Q: The most distinctive residue of this site is a tyrosine on a strand, with other aromatic residues and several acids close by. The target is a eukaryotic cyclin-dependent kinases regulatory subunit, and the binder is a 68-residue minibinder. These are the sequences.
Target: MGQIQYSEKYFDDTFEYRHVVLPPEVAKLLPKNRLLAETEWRAIGVQQSRGWVHYAIHRPEPHIMLFRRPLNYQQNQENQAQAHQTLLAK
Starting binder: EEEEEEAQQQQEPDFAVNAATDAELEGILRRLLQQQEQRPNTPQTRRIRRILRRLLRYAREARALEAA

In silico complex, binder last:
Amino acid sequence: MGQIQYSEKYFDDTFEYRHVVLPPEVAKLLPKNRLLAETEWRAIGVQQSRGWVHYAIHRPEPHIMLFRRPLNYQQNQENQAQAHQTLLAK
Amino acid sequence: EEEEEEAQQQQEPDFAVNAATDAELEGILRRLLQQQEQRPNTPQTRRIRRILRRLLRYAREARALEAA
């Protein structure tokens, strides 16, 4: 069975980026020329943390999905979760 | 009276706001590659540069064919 391949993250000053390579069986499920919302790319089997945005289509190789999210997204999400847990601090 | 909009602002960015056009993608790839070339030469940065060069080459070739 083909496996979805997840790249290492790379960065500019604003975003962190990742690309995800789909095997042929999964790539056939991609809509042509359309960006997928989070629920949609999770439905085809992509498993990654929240906040990733399918921001662009590499048209010569559409089976390579391009993702990015704001820098510090995981830190911000953890801070929000900690704020909910630390209501004791008043 | 729109306190619910403030809560929704905390949730997540709209993917349409973050979307890039084809021309913007080429520029993004070029900028990322330039930044990776300024970093130390490690196995990770070489792998990322190789990938970015491949993506950028294909995007340029596809646009060149459309212009012809």
């Amino acid at each position: 069975m083909g496996q979805i391949q997840y790249s290492e993250k790379y960065f500019d000053d604003t975003f962190e980026y990742r690309h995800v390579v789909l095997p042929p069986e999964v790539a056939k499920l991609l809509p042509k020329n359309r960006l997928l919302a989070e629920t949609e790319w999770r439905a085809i089997g992509v498993q990654q943390s929240r906040g990733w945005v399918h921001y662009a289509i590499h048209r010569p190789e559409p089976h390579i999905m391009l993702f990015r999210r704001p820098l510090n997204y995981q830190q911000n999400q953890e801070n929000q979760a900690q704020a909910h847990q630390t209501l004791l601090a008043k | 009276e729109e306190e619910e909009e403030e809560a929704q602002q905390q949730q997540e960015p709209d993917f349409a706001v973050n979307a890039a056009t084809d021309a913007e993608l080429e520029g993004i790839l070029r900028r990322l590659l330039q930044q990776q070339e300024q970093r130390p030469n490690t196995p990770q940065t070489r792998r990322i540069r190789r990938i970015l060069r491949r993506l950028l080459r294909y995007a340029r070739e596809a646009r060149a064919l459309e212009a012809a």
How does the starting binder meet that tyrosine?

A: The tyrosine is the target's Tyr10, and the binder's Leu32 and Ile48 both rest against it. Leu32, on helix 2, also reaches the target's Phe11, Asp12 and Tyr17, while Ile48 is on helix 3. Charged pairs surround this core: binder Asp22 with target Arg59, Arg31 with Asp12, and Arg47 with Glu8. Helix 1 stays away from the target. Everything here, structures and outcomes alike, is a model's prediction and not a laboratory measurement.

Q: Take p.Ile51Phe + p.Leu55Ala, both on helix 3. What happens?

A: This candidate is a better predicted binder and becomes the parent. Ile51 touches only the target's His19; Phe51 keeps that and adds Ile64 and Leu66. Ala55 still meets His58, as Leu55 did. The larger aromatic ring probably covers more of the greasy surface, though the two mutations are not separated.

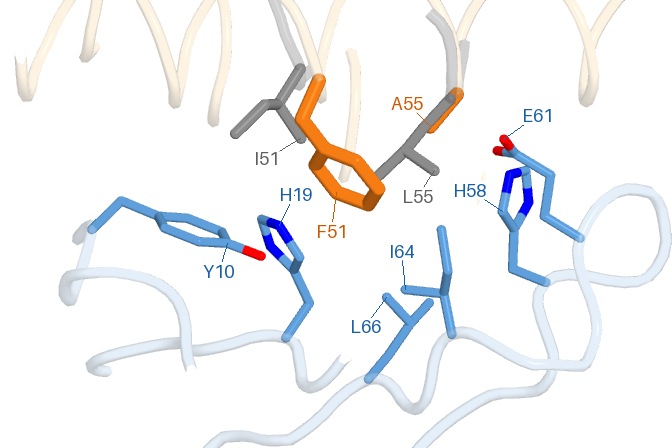
Close-up of p.Ile51Phe + p.Leu55Ala, old side chains gray, new ones orange, and the target's His19, Ile64, Leu66 and His58 among those in blue. Only one of the repeated predictions is pictured each time, with dashes for its possible hydrogen bonds; the description keeps to bonds found in a majority of the models.

Q: Next is p.Gln8Leu on helix 1, plus p.Ile28Leu + p.Arg31Lys on helix 2. Does that help?

A: It is about as likely to bind, by the model, so the parent stays. Residue 8 is away from the target either way. Leu28 keeps Ile28's contact with target Tyr17 and adds Tyr55, but Lys31 loses Arg31's salt bridge to Asp12. The gain and the loss may roughly cancel.

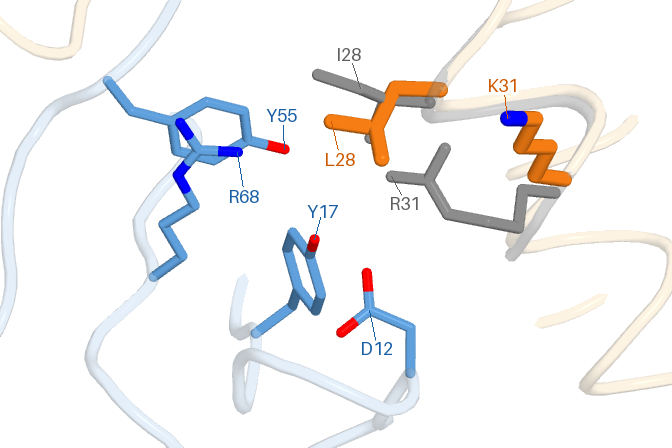
Close-up of p.Ile28Leu + p.Arg31Lys with the target's Asp12, Tyr17, Tyr55 and Arg68.

Q: What about p.Ile28Leu again, now with p.Arg47Phe on helix 3?

A: This candidate is less likely to bind, by the model, and is dropped. Leu28 trades target Tyr17 for Tyr55. Residue 47 has no lasting contact in the parent or here, but Phe47 removes a positive charge from a region near target acids, which may hurt. The same change at 28 sits in the previous, roughly equal candidate, so suspicion leans towards 47 without settling there.

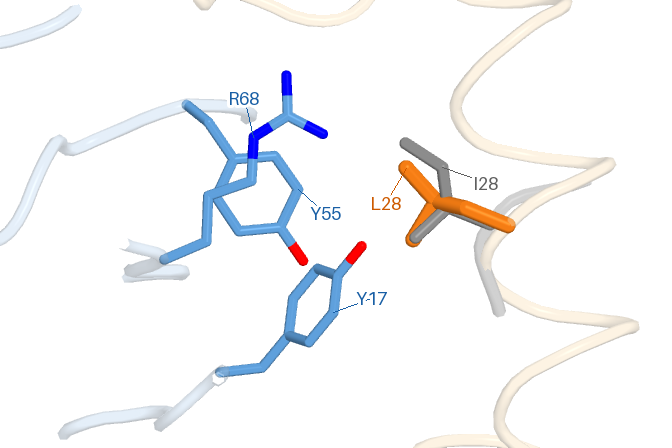
Close-up of p.Ile28Leu with the target's Tyr17, Tyr55 and Arg68.

Q: And p.Leu32Ile on helix 2 with p.Ile48His + p.Arg54His on helix 3?

A: It is a poorer predicted binder; the parent is unchanged. Ile32 keeps the target's Tyr10, Phe11 and Tyr17 but loses Asp12. His48 swaps Glu8 for His19 while holding Tyr10. His54 gives up Arg54's salt bridge to Glu61 for a hydrogen bond to His58. That lost charge pairing is a plausible cost, but three mutations share the result.

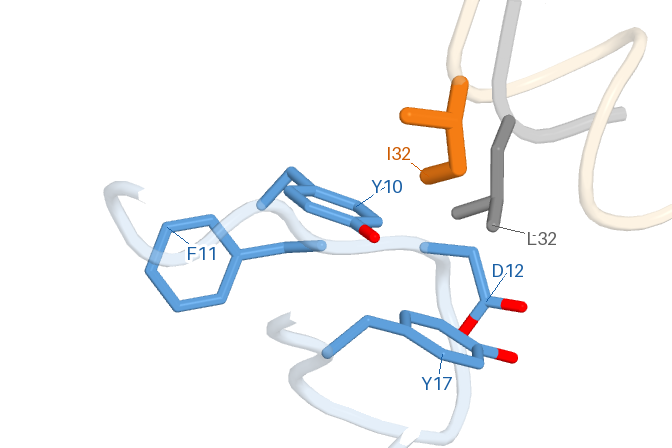
Close-up of p.Leu32Ile with the target's Tyr10, Phe11, Asp12 and Tyr17.

Q: Now p.Gln11Ala on helix 1, p.Gln35Arg on helix 2 and p.Tyr58Arg on helix 3, as p.Gln11Ala + p.Gln35Arg + p.Tyr58Arg?

A: The candidate is more likely to bind, by the model, and is the new parent. Gln35 only touches target Asp12; Arg35 keeps that, forms a salt bridge with Asp13 and hydrogen-bonds to the backbone of Phe11. Tyr58 lies against His58, Pro60 and Glu61, whereas Arg58 keeps Pro60 and pairs with Glu61. Residue 11 touches nothing. Positive charge facing target acids is the likely benefit, shared between two positions.

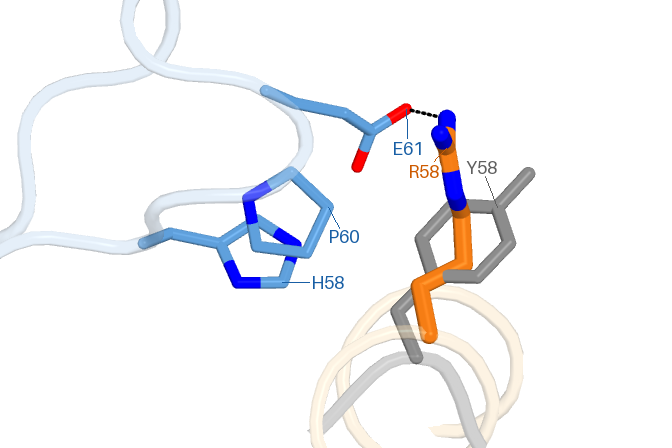
Close-up of p.Tyr58Arg with the target's His58, Pro60 and Glu61.

Q: Stay on helix 3: p.Gln44Arg + p.Ala59Leu + p.Ala62His?

A: Again a better predicted binder, and it replaces the parent. Arg44 keeps Gln44's contact with target Glu8 and adds a salt bridge. Leu59 settles on Pro60, and His62 on Arg59 and Pro60, where the two alanines had only marginal contact. Added charge and size both fit the gain, and nothing here tells them apart.

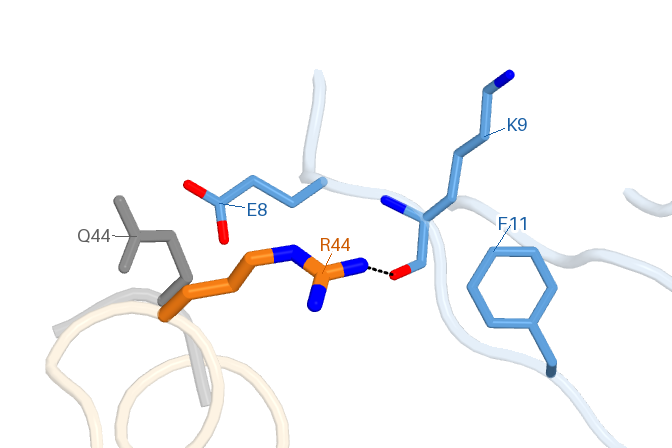
Close-up of p.Gln44Arg with the target's Glu8, Lys9 and Phe11.

Q: What does p.Gln10Tyr + p.Thr42Ser do, on helix 1 and in a loop?

A: Its predicted binding is essentially level with the parent's, which stays. Neither position touches the target before or after, so there is little at the interface for these mutations to change.

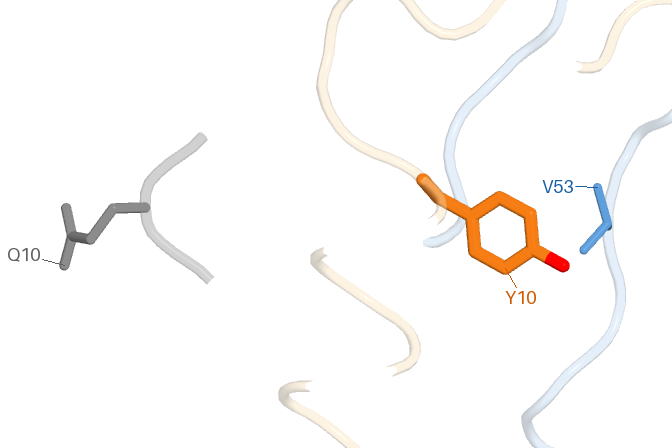
Close-up of p.Gln10Tyr, the old binder laid onto the new pose, with the target's Val53.

Q: Consider p.Arg35Gln on helix 2 with p.Ala55Leu on helix 3.

A: This one is less likely to bind, by the model, and is not kept. Gln35 still touches target Asp12 but loses the salt bridge to Asp13 and the hydrogen bond to Phe11's backbone; nearby Gln36 picks up a bond to that backbone. Leu55 meets His58 just as Ala55 does. Losing the charge at 35 is the more visible change, though the larger residue at 55 could contribute.

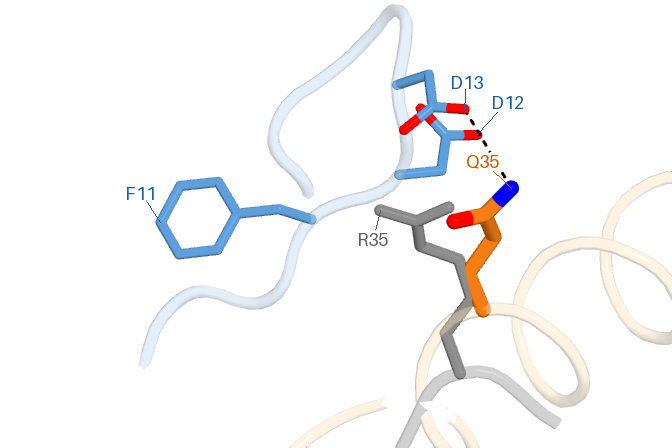
Close-up of p.Arg35Gln with the target's Phe11, Asp12 and Asp13.

Q: And p.Arg54Lys + p.Ala55Gly, neighbours on helix 3?

A: A poorer predicted binder, so the parent stands. Arg54 has a salt bridge with target Glu61, and Lys54 hardly reaches it despite carrying the same charge. Gly55, with no side chain to offer, nearly loses His58. Both contacts weaken together, so the blame cannot be divided.

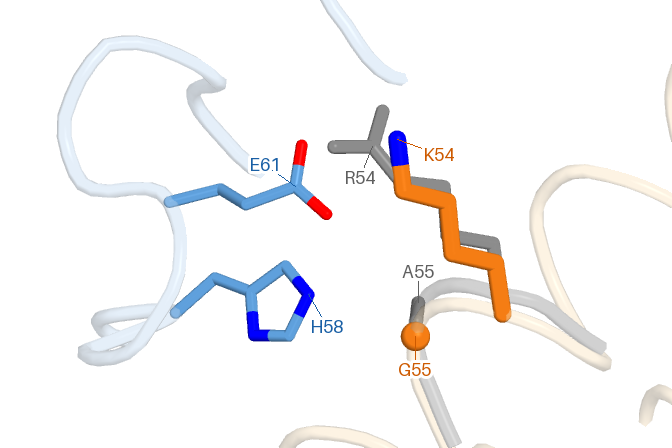
Close-up of p.Arg54Lys + p.Ala55Gly with the target's His58 and Glu61.

Q: Try p.Gln10Tyr + p.Leu32Ile + p.Thr45Arg, one mutation on each helix.

A: The model finds it less likely to bind, and the parent remains. Residues 10 and 45 have no target contact before or after. Ile32 touches Tyr10 and Tyr17, exactly as Leu32 does, so the contacts do not explain the drop.

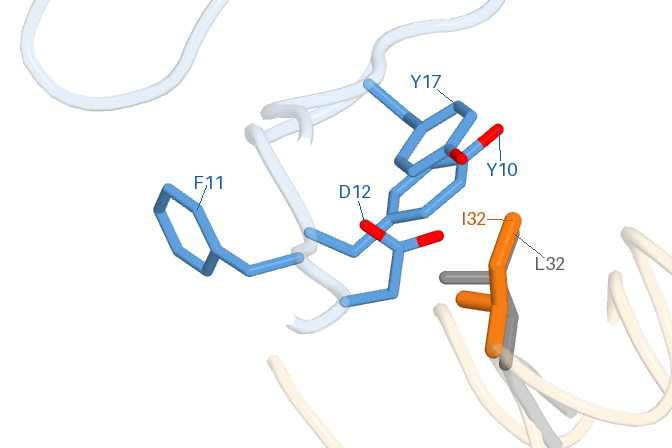
Close-up of p.Leu32Ile with the target's Tyr10, Phe11, Asp12 and Tyr17.

Q: How about p.Asp22Asn + p.Arg35Met on helix 2 with p.Phe51Tyr on helix 3?

A: It is a poorer predicted binder and goes no further. Asn22 loses Asp22's salt bridge to target Arg59. Met35 keeps Asp12 but not the Asp13 salt bridge or the bond to Phe11's backbone. Tyr51 holds His19 and Ile64 but loses Leu66. Two charge pairings vanish, a likely cost, though the change at 51 may add to it.

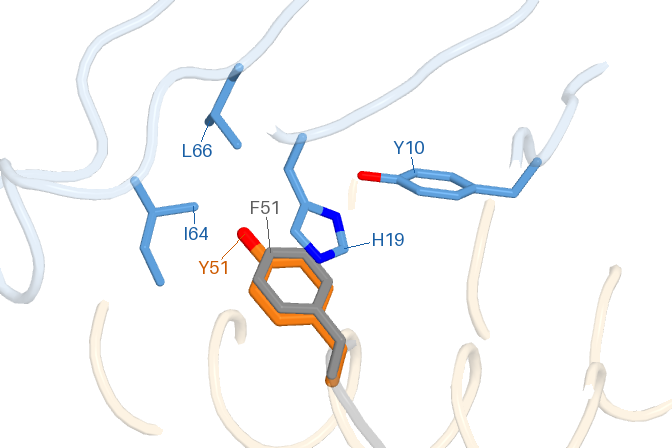
Close-up of p.Phe51Tyr with the target's Tyr10, His19, Ile64 and Leu66.

Q: Then p.Phe15Ser + p.Arg31Lys + p.Arg35Lys, all on helix 2?

A: No real change in predicted binding; the parent is kept. Phe15 has only a faint contact with target Leu35, and Ser15 has none. Lys31 loses the salt bridge to Asp12. Lys35 gives up the hydrogen bond to Phe11's backbone but keeps Asp12 and the salt bridge to Asp13. Retaining positive charge at 35 may be what limits the damage.

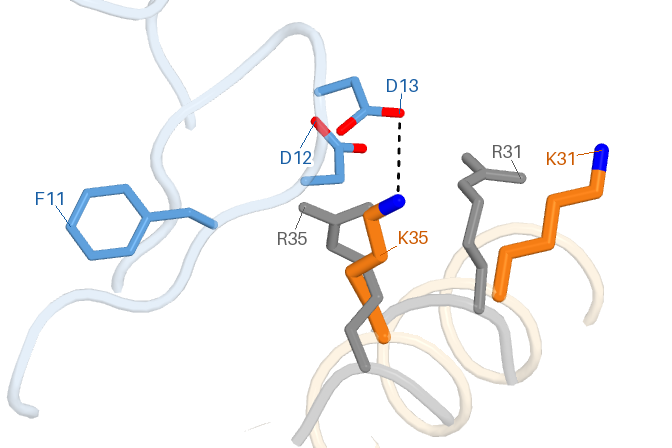
Close-up of p.Arg31Lys + p.Arg35Lys with the target's Phe11, Asp12 and Asp13.

Q: What if p.Phe15Tyr on helix 2 comes with p.Phe51Leu on helix 3?

A: The candidate is less likely to bind, by the model, and the parent holds. Leu51 keeps target His19 but loses Ile64 and Leu66, while Tyr15 loses the faint touch on Leu35. Elsewhere, binder Leu52 gains Tyr10 and Arg44 loses its salt bridge to Glu8. The smaller, non-aromatic side chain at 51 probably covers less, but it is not tested alone.

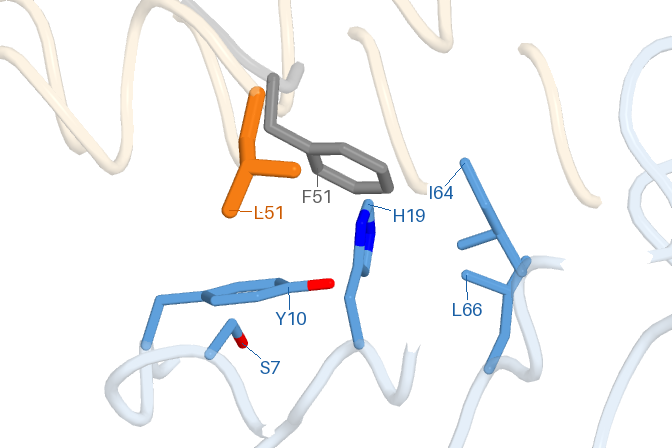
Close-up of p.Phe51Leu with the target's Ser7, Tyr10, His19, Ile64 and Leu66.

Q: Next, p.Ala20Val + p.Arg35Lys on helix 2 and p.Arg44Lys on helix 3?

A: Predicted binding is about the same, and the parent carries on. Val20 firms up a slight contact with target Ala56. Lys35 again keeps Asp12 and the Asp13 salt bridge without the bond to Phe11's backbone. Lys44 still touches Glu8 but no longer forms a salt bridge. Both lysines preserve the charge, which may be why little changes.

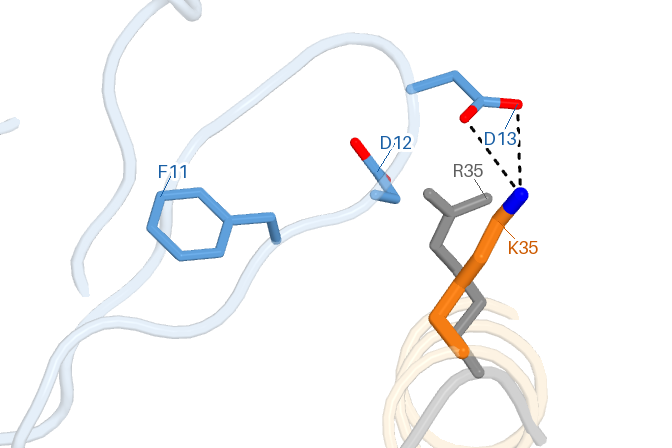
Close-up of p.Arg35Lys with the target's Phe11, Asp12 and Asp13.

Q: And p.Asp22Leu + p.Leu32Phe, both on helix 2?

A: This is a far poorer predicted binder, and the parent stays. In the parent, Asp22 pairs with target Arg59 and Leu32 rests on Tyr10 and Tyr17. For the new side chains the model gives no placement reliable enough to read contacts from. Losing the charge at 22 and enlarging residue 32 are both suspects.

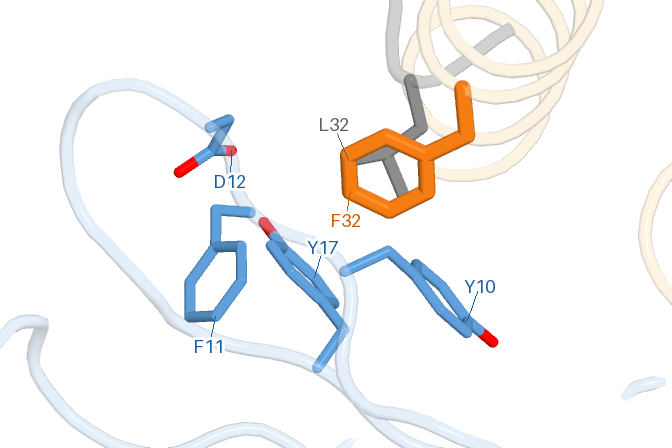
Close-up of p.Leu32Phe with the target's Tyr10, Phe11, Asp12 and Tyr17.

Q: What about p.Glu24Ile + p.Gln34Arg on helix 2 with p.Arg39Met in a loop?

A: A better predicted binder, which becomes the parent. None of the three positions touches the target, before or after. Elsewhere, binder Asn18 now lies against target Arg59 and hydrogen-bonds to it, as does Thr21, while Arg44 loses its salt bridge to Glu8. Why these mutations bring that about is not evident from the contacts.

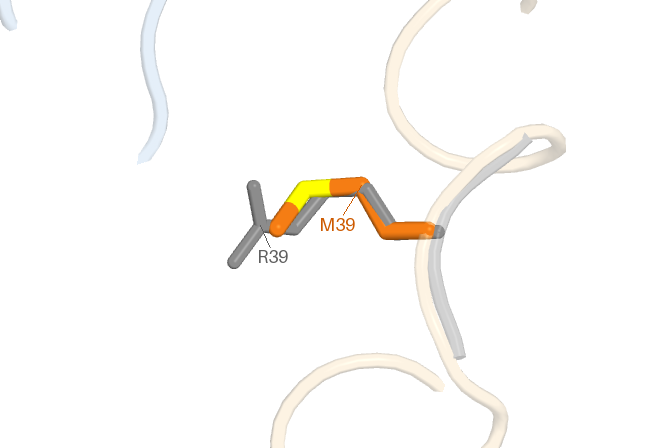
Close-up of p.Arg39Met, with no target residue close enough to be drawn.

Q: Now p.Leu32Ala + p.Gln36Tyr on helix 2?

A: It is less likely to bind, by the model, so the parent is retained. Ala32 keeps target Tyr10 but loses Tyr17. Tyr36 gains Tyr10 and a hydrogen bond to Phe11's backbone. Yet Asn18 and Thr21 lose their bonds to Arg59, and Arg31 its salt bridge to Asp12. The small alanine probably leaves the tyrosines less covered, and Tyr36 does not make up for the losses.

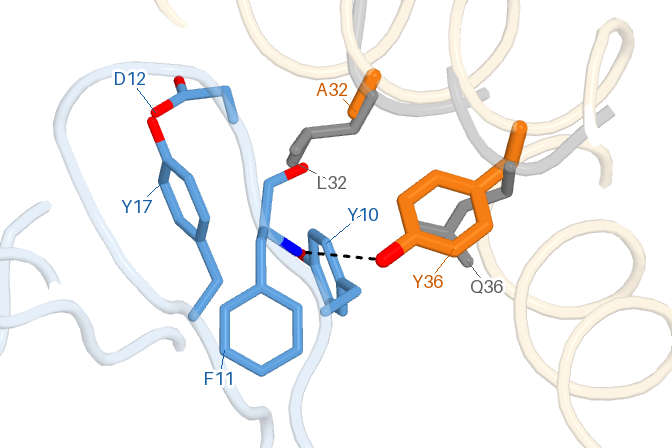
Close-up of p.Leu32Ala + p.Gln36Tyr with the target's Tyr10, Phe11, Asp12 and Tyr17.

Q: Does p.Gln10Tyr + p.Asn18Gln + p.Ile28Arg do anything?

A: Hardly: the model ranks it level with the parent, which stays. Gln18 keeps Asn18's contacts with target Arg59, and residue 10 remains clear of the target. Arg28 swaps Tyr17 for Tyr55 and sits near Arg68, a like charge that might be expected to hurt. Arg31's salt bridge to Asp12 also goes, yet no clear penalty appears.

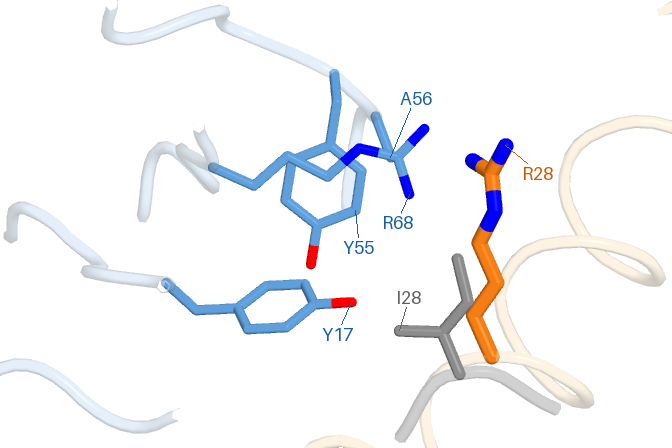
Close-up of p.Ile28Arg with the target's Tyr17, Tyr55, Ala56 and Arg68.

Q: Finally, p.Gln10Tyr + p.Leu32Ile + p.Thr45Arg, the earlier trio on the present parent?

A: Once more a poorer predicted binder, and the parent is unchanged. Ile32 still meets target Tyr10 and Tyr17, and residues 10 and 45 touch nothing. This time Asn18 and Thr21 lose Arg59, while binder Val17 gains Asn33, Ile57 and Arg59. Those lost polar contacts may matter, but they were absent from the earlier parent, where the trio also fell short.

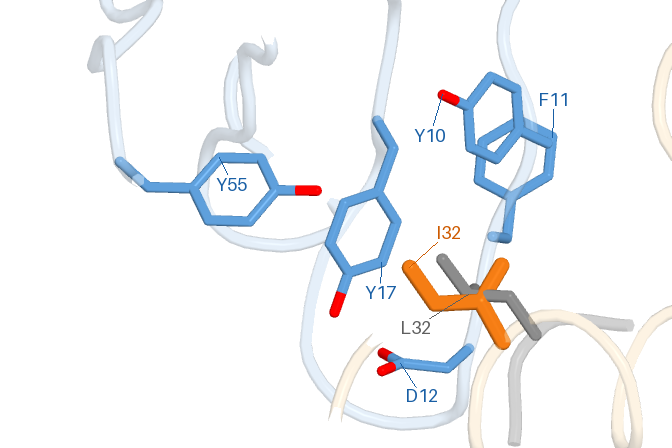
Close-up of p.Leu32Ile with the target's Tyr10, Phe11, Asp12, Tyr17 and Tyr55.

Q: Which design comes out on top, and what does this target want from a binder?

A: The best is the candidate that brought in p.Glu24Ile + p.Gln34Arg + p.Arg39Met, on top of the earlier gains. It is a far better predicted binder than the start.
Final binder: EEEEEEAQQQAEPDFAVNAATDAILEGILRRLLRRQEQMPNTPRTRRIRRFLRRALRRLREHRALEAA

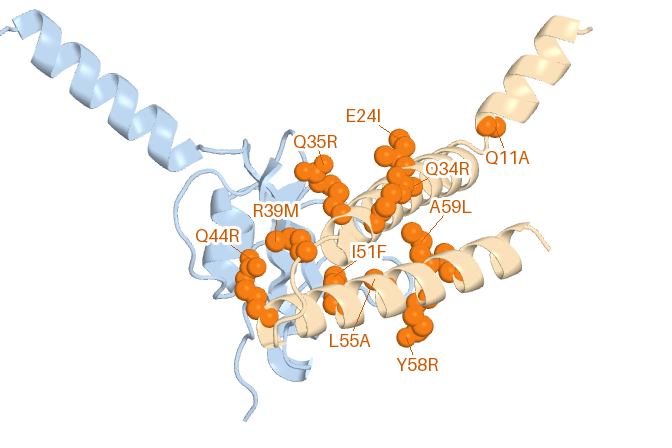
The whole final complex, target pale blue and binder pale orange, with the side chains that differ from the start as orange spheres.

Q: And the lessons, position by position?

A: The predictions favor a greasy centre ringed by charge. At 32, keep leucine against target Tyr10 and Tyr17: isoleucine, alanine and phenylalanine all fall short, though always in company. At 51, phenylalanine suits His19 and Ile64; candidates with tyrosine or leucine rank lower. Alanine at 55 looks preferable to leucine or glycine, with the same caveat.

Around that centre, match charges. Position 35 wants a positive side chain facing Asp12 and Asp13: lysine holds level with arginine, while candidates with glutamine or methionine do worse. Arginine or lysine serves at 44 near Glu8. Arginine looks best at 54 and fits at 58, both facing Glu61. Keep aspartate at 22 for Arg59, since both candidates that remove its charge lose ground. Leu59 and His62, beside Pro60, arrive in a winning group but are never tested alone.

Some positions are forgiving: 31 accepts lysine, 18 accepts glutamine, and 28 tolerates even arginine. Avoid trading charge for grease opposite the target's charged residues, or resizing Leu32, and do not count contacts alone as proof: some changes in rank have no visible cause at the interface.